Side-chain changes in a minibinder designed against the restriction alleviation protein Lar

An arginine set among alanines, prolines and leucines distinguishes this site on Lar, a bacterial restriction alleviation protein. The binder is a helical miniprotein of 64 residues. All structures here are predicted, and every shift in binding is computed from them rather than measured.

Target sequence: MSAPAKKTPWNPSRKAMARVSNPLPAPEQCPYCGGPVQIVNNGEIYGRVYGEWPWAYLCRPCDAYVGMHPFTHIPLGTLADRETREARKSAKAPFEALHRSRLMDRDTAYRLLAERLGIPQAECHFGWFDPDLCARAKQAAESILREYLP

Starting binder sequence: NMTPNEALLERAKARLREMIKEGASQDELFAAIDAFLAEIPDDSSLEERIHIALELAKIVIKAQ

Here is the predicted structure of the unmutated complex.
């Protein structure tokens, strides 16, 4: 199976682009240093190529990066340095437990989290959070989990 | 000696770590979590389900 022309971030799938709700703009300048952001293969970041769509935006001096929605050039979130990426991971674990334990469905988990954070549900994406909001999100998700524990 | 759910959790952790070493994608890892959570007996407490889900999610997310 093959397509006539290989999709790239410079020739993305029009269908894939259209399916992304609330797309973030492609980062042109690093939010940390103001310097250029490059599109790279994620093997440069991880040491081996990873995933079906292995493209990322990278600011090398800041070690700040973010992947793209598959077959698009739309970033999965804001460009993130190591502190931000670690904070996002730390906050996401208790959130995943909310819906993967079948305590609630995924939409309900996002609605409750957004409510606790005081933000619109449409803006409640871990890939958009800075470290301070990540800390609040982690505490909120843990608090929701505790409400169901004896 | 471990309870059945404690044994399940340890087996699932070992399997996820093995899959991570083999280069499994995040989608594959979360699919494995869902499969392990489905093995939890229906009479297990909600607390046990949440604990297992949280511990397994930590492993997968930390590996990113």
């Amino acid at each position: 199976m093959s397509a006539p022309a290989k999709k790239t971030p410079w020739n993305p799938s029009r269908k894939a682009m259209a399916r992304v709700s609330n797309p973030l703009p492609a980062p042109e300048q690093c939010p940390y240093c103001g310097g250029p952001v490059q599109i790279v293969n994620n093997g440069e970041i991880y040491g081996r190529v990873y995933g079906e769509w292995p493209w990322a935006y990278l600011c090398r001096p800041c070690d700040a990066y973010v992947g793209m929605h598959p077959f698009t050039h739309i970033p999965l979130g804001t460009l993130a340095d190591r502190e931000t990426r670690e904070a996002r991971k730390s906050a996401k674990a208790p959130f995943e437990a909310l819906h993967r334990s079948r305590l609630m469905d995924r939409d309900t988990a996002y609605r409750l989290l957004a409510e606790r954070l005081g933000i619109p549900q449409a803006e409640c994406h871990f890939g958009w959070f800075d470290p301070d909001l990540c800390a609040r999100a982690k505490q909120a998700a843990e608090s929701i989990l505790r409400e169901y524990l004896p | 000696n471990m309870t059945p759910n404690e044994a399940l959790l340890e087996r699932a952790k070992a399997r996820l770590r093995e899959m991570i070493k083999e280069g499994a994608s995040q989608d594959e890892l979360f699919a494995a979590i869902d499969a392990f959570l489905a093995e939890i007996p229906d009479d297990s407490s909600l607390e046990e389900r949440i604990h297992i889900a949280l511990e397994l999610a930590k492993i997968v997310i930390k590996a990113q």

At the start, Phe30 and Leu37 of binder helix 2 rest against target Arg100, which forms a salt bridge with binder Asp34. Binder helix 3 runs from the target's Leu145–Pro150 segment, across Ala97 and Ala93, to Lys89. Each candidate is made from and compared with the reference, the best design so far, initially the starting binder.

If Leu54→Val is made in helix 3, binding to the target is predicted to be poorer. The leucine lies against target Ala93, Pro94 and Ala97, whereas the candidate cannot be placed reliably. Valine is shorter and less suited to a helix, so it may fail to reach these small side chains.

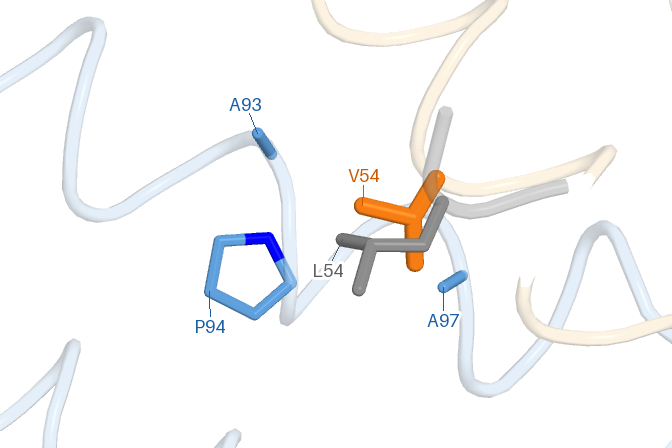
Leu54→Val beside target Ala93, Pro94 and Ala97, with the old side chain gray, the new one orange and target residues blue. Only one of the repeated predictions is pictured each time, with dashes for its possible hydrogen bonds; the discussion ignores those that don't recur across predictions.

Introducing Ala53→Gln into helix 3 lowers the binder's predicted affinity. The alanine's methyl group fits against target Ala97 and Ser101, and the candidate has no dependable bound arrangement. The chains probably approach too closely here to admit a glutamine.

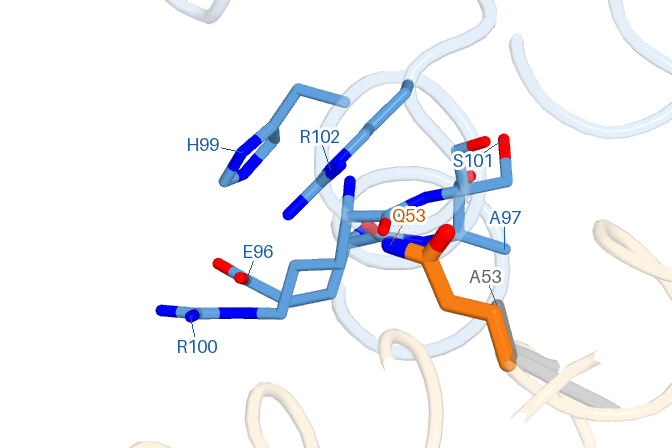
Ala53→Gln laid onto the reference pose, near target Ala97, Arg100 and Ser101.

In silico, the affinity of the candidate carrying Phe30→His and Glu47→Tyr declines relative to the reference. Binder Phe30 covers target Glu96 and Arg100, while Glu47, early in helix 3, meets target Leu149 and Pro150. Histidine offers a smaller, more polar ring and tyrosine adds bulk, but the new contacts are uncertain and neither change can be blamed alone.

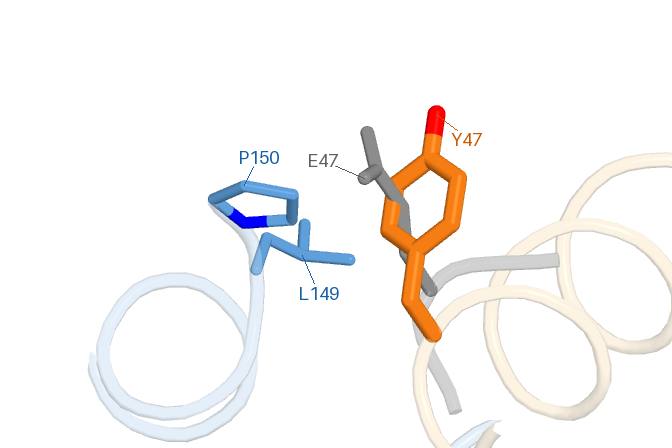
Glu47→Tyr beside target Leu149 and Pro150.

If Glu47→Arg is made, binding is expected to be better. The arginine keeps the contacts with target Leu149 and Pro150 and adds a hydrogen bond to the backbone of Tyr148, while binder Ile50 gains contact with target Ser101 and Tyr148. Unlike glutamate, arginine can donate to a backbone carbonyl, which may steady this end of the helix. This candidate becomes the reference.

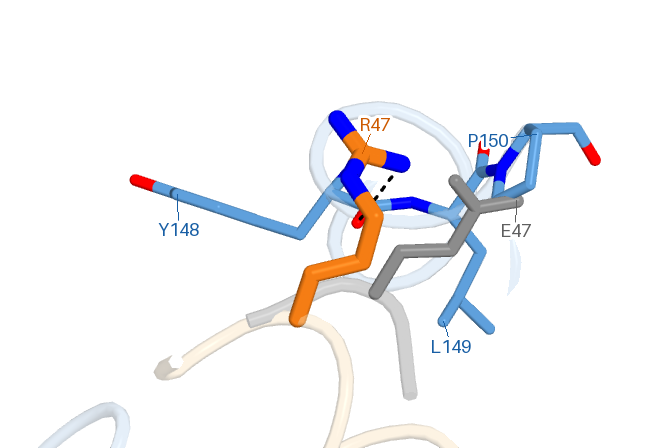
Glu47→Arg beside target Tyr148, Leu149 and Pro150.

Introducing Phe30→Ile and Ala57→Gln together sharply lowers predicted affinity and leaves the binder's placement unresolved. In the reference, Phe30 lies on target Glu96 and Arg100, and Ala57 in helix 3 just grazes target Ala93. Loss of the flat ring, crowding by the glutamine, or both could be responsible.

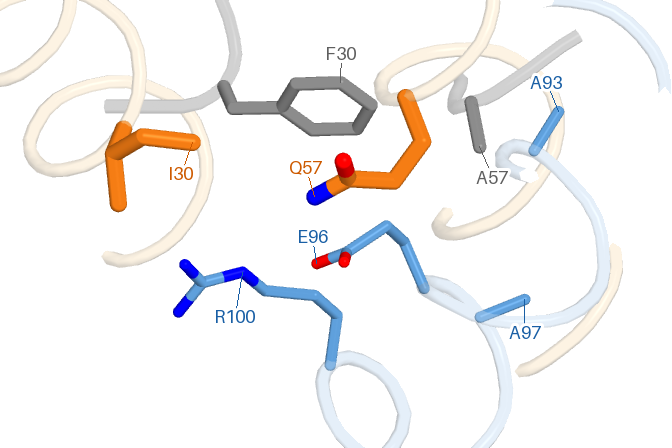
Phe30→Ile and Ala57→Gln with target Ala93, Glu96, Ala97 and Arg100.

The computed affinity of the Leu54→Phe candidate falls far below that of the reference. The leucine sits on target Pro94 and Ala97, and no trustworthy complex emerges with phenylalanine. Taken with the valine result, this suggests that the patch selects for shape as well as nonpolar character.

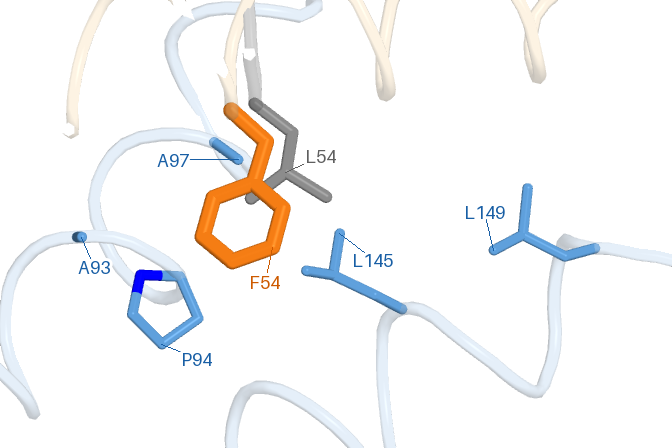
Leu54→Phe among target Ala93, Pro94, Ala97, Leu145 and Leu149.

If Ile50→Thr is made in helix 3, modelled binding is much poorer. The isoleucine nestles among target Ser101, Leu103, Tyr148 and Leu149. The candidate's contacts cannot be assigned, but threonine would bring less hydrocarbon to this mostly nonpolar cluster, along with a hydroxyl that is costly to bury.

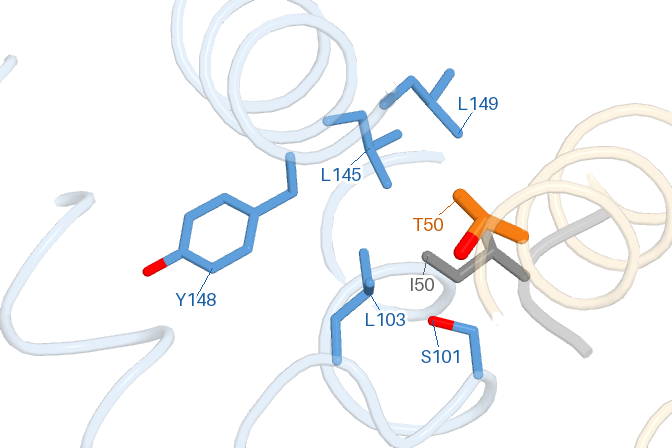
Ile50→Thr among target Ser101, Leu103, Leu145, Tyr148 and Leu149.

Introducing Glu55→Gln into helix 3 greatly lowers predicted affinity. Neither side chain holds a lasting contact with the target. Elsewhere, binder Ala53 gains target Arg100, and target Ala93 exchanges its contact with binder Ile61 for one with Leu54. These small rearrangements do not explain so large a loss.

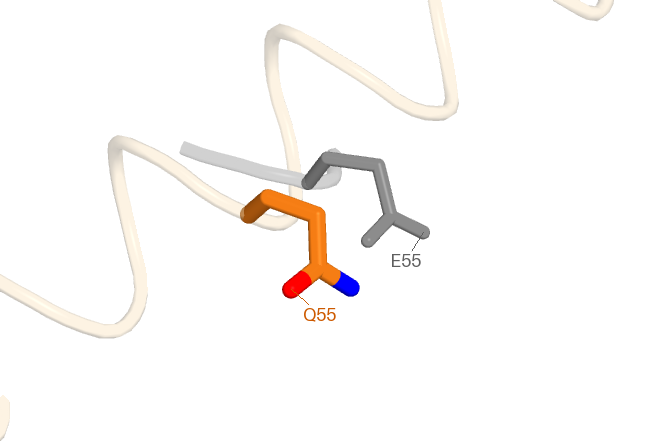
Glu55→Gln, with no target residue near enough to be drawn.

In silico, affinity declines for the candidate combining Phe30→Glu and Leu54→Met. The glutamate touches target Arg100 and forms a salt bridge with it, but lacks the ring's contact with Glu96. The methionine retains target Pro94 and Ala97. Meanwhile, binder Arg47 loses target Pro150, and binder Ile50 loses target Ser101 and Tyr148. The new charge pair apparently does not offset the lost packing, though the effects of the two changes cannot be separated.

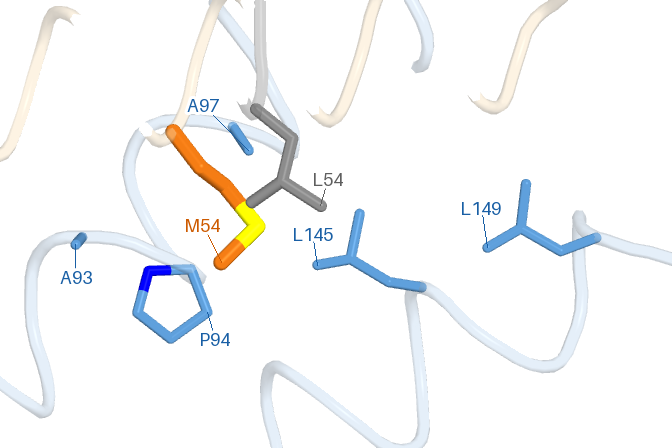
Leu54→Met among target Ala93, Pro94, Ala97, Leu145 and Leu149.

If Arg47→Asp is made, binding is predicted to be far poorer, with no well-defined complex. Aspartate cannot donate the arginine's hydrogen bond to the backbone of target Tyr148. It may also be too short to reach target Leu149 and Pro150, and it forms helices less readily.

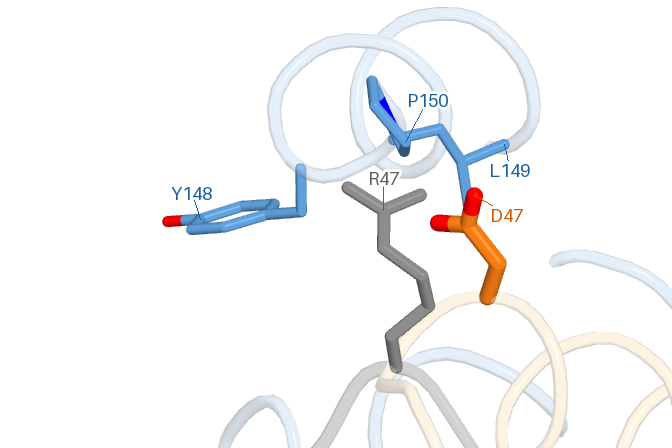
Arg47→Asp beside target Tyr148, Leu149 and Pro150.

Introducing Ile61→Met near the end of helix 3 greatly raises predicted affinity. The isoleucine touches target Lys89 and Ala93, and the methionine keeps these while also reaching Lys92. Binder Ala57 now settles onto target Ala93 as well. A flexible, unbranched side chain plausibly lies better along the hydrocarbon stems of the lysines. This candidate, carrying Arg47 and Met61, becomes the reference.

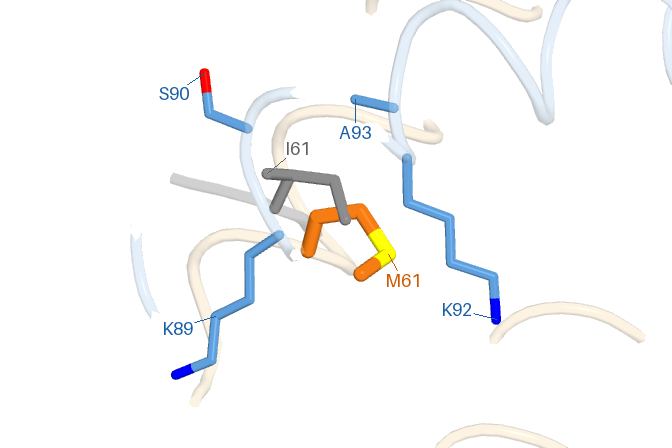
Ile61→Met beside target Lys89, Ser90, Lys92 and Ala93.

The computed affinity of the candidate with Leu37→Asp and His51→Tyr drops steeply. Binder position 37 trades packing against target Arg100 for a salt bridge with Arg102. In helix 3, His51 only brushes target Leu149, and the tyrosine finds no stable partner. Among other shifts, binder Ile50 leaves target Leu103 and gains Leu145. Uncovering Arg100 may be costly, but neither change is tested alone.

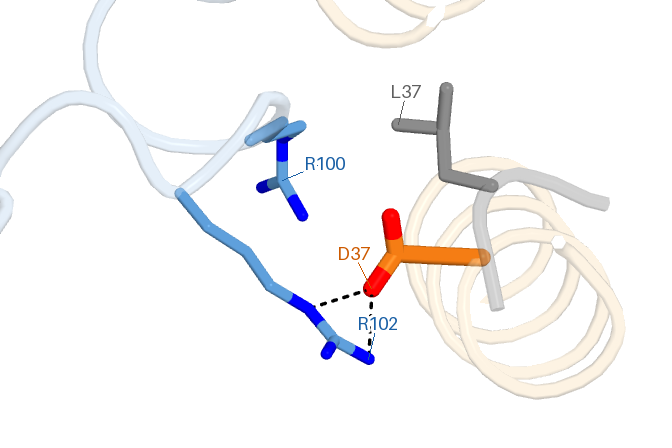
Leu37→Asp beside target Arg100 and Arg102.

If Ile50→Lys is made, binding is expected to be much poorer. The candidate finds no convincing position on the target. In the isoleucine's place, lysine would carry a charge in among target Leu103, Tyr148 and Leu149, probably with no acidic partner to compensate.

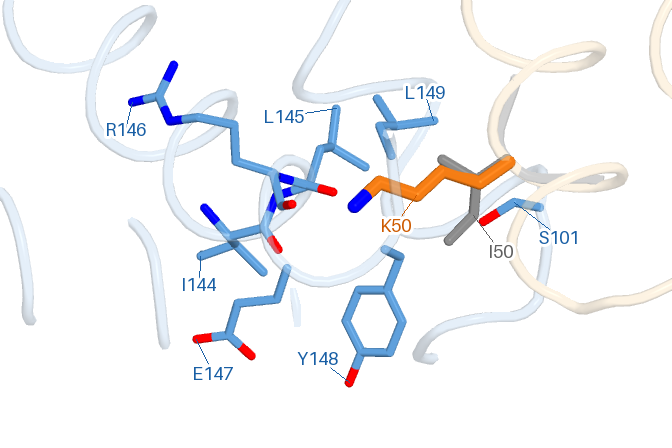
Ile50→Lys laid onto the reference pose, near target Ser101, Leu145, Tyr148 and Leu149.

Introducing Lys21→Glu into helix 1 keeps predicted affinity about the same. The lysine has no persistent target contact, whereas the glutamate makes a backbone hydrogen bond with target Arg48. A close approach of like charges, binder Arg49 and target Arg102, also disappears. These differences bring no evident net benefit, and the change is not kept.

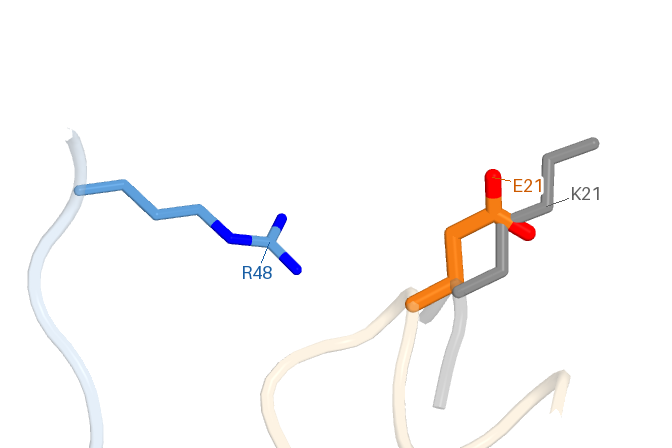
Lys21→Glu beside target Arg48.

In silico, the candidate with Ile33→Met and Arg47→Glu improves on the affinity of the reference. In helix 2, Ile33 does not consistently reach the target, but the methionine lies against target Arg100. Binder position 47 gives up target Tyr148 and Pro150 for Leu149. Binder Ile50 also loses target Ser101 and Tyr148, and binder Leu54 loses target Leu145. Added cover for Arg100 may outweigh these losses, although no candidate isolates the methionine. Both changes pass into the reference.

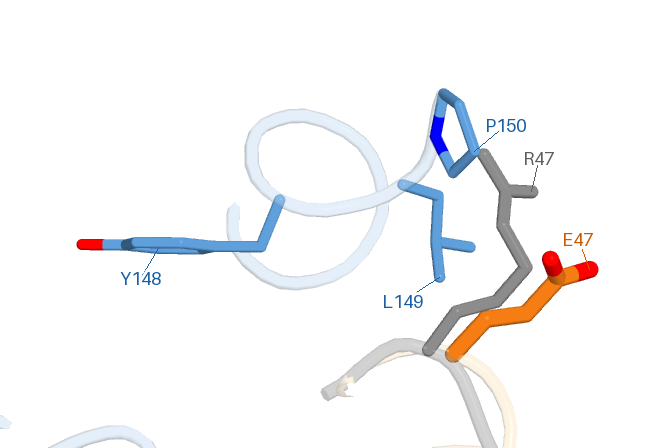
Arg47→Glu beside target Tyr148, Leu149 and Pro150.

If Ile50→His is made, modelled binding is far poorer, and the bound arrangement becomes uncertain. The isoleucine lies between target Leu103 and Leu149, where a flat, polar ring probably fits badly. As with threonine and lysine, the result suggests a need for hydrocarbon here.

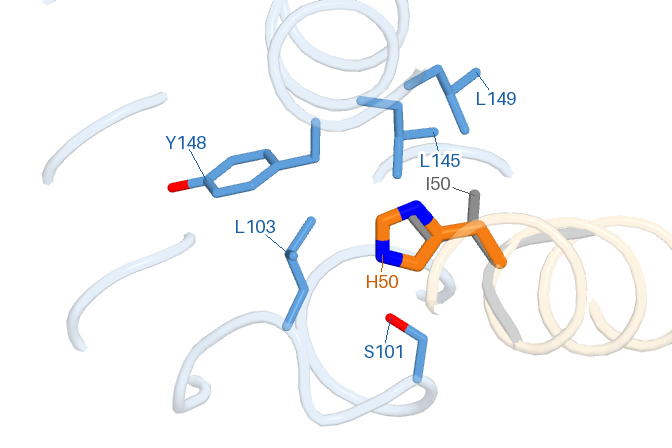
Ile50→His laid onto the reference pose, near target Ser101, Leu103, Leu145, Tyr148 and Leu149.

The best design overall differs from the start by Ile33→Met and Ile61→Met, with position 47 back at glutamate. It is predicted to bind far better than the starting binder, and its interface is modelled with confidence.

Final binder sequence: NMTPNEALLERAKARLREMIKEGASQDELFAAMDAFLAEIPDDSSLEERIHIALELAKIVMKAQ

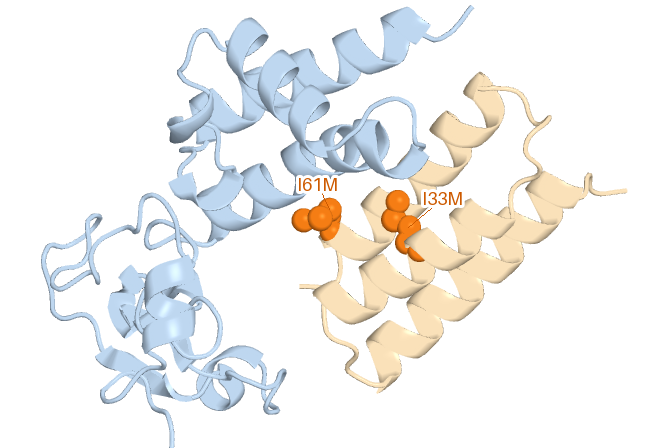
The final complex, with the target pale blue, the binder pale orange and the side chains that differ from the start as orange spheres.

The predictions favor a binder that surrounds target Arg100 with nonpolar side chains from helix 2, namely Phe30, Met33 and Leu37, while Asp34 pairs with its charge. Candidates that replace part of this cover with acidic residues fare worse despite new salt bridges, although each also carries a second change.

Along helix 3, the predictions favor Ile50 against target Leu103 and Leu149, Leu54 against target Pro94 and Ala97, and a flexible methionine at 61 along target Lys89, Lys92 and Ala93. A small side chain suits binder position 53 and possibly 57. Position 47 accommodates arginine or glutamate, with arginine ahead when compared alone, and Glu55 is worth keeping although its contacts do not show why. The changes to avoid are polar or charged residues at 50, valine or phenylalanine at 54, glutamine at 53 and aspartate at 47.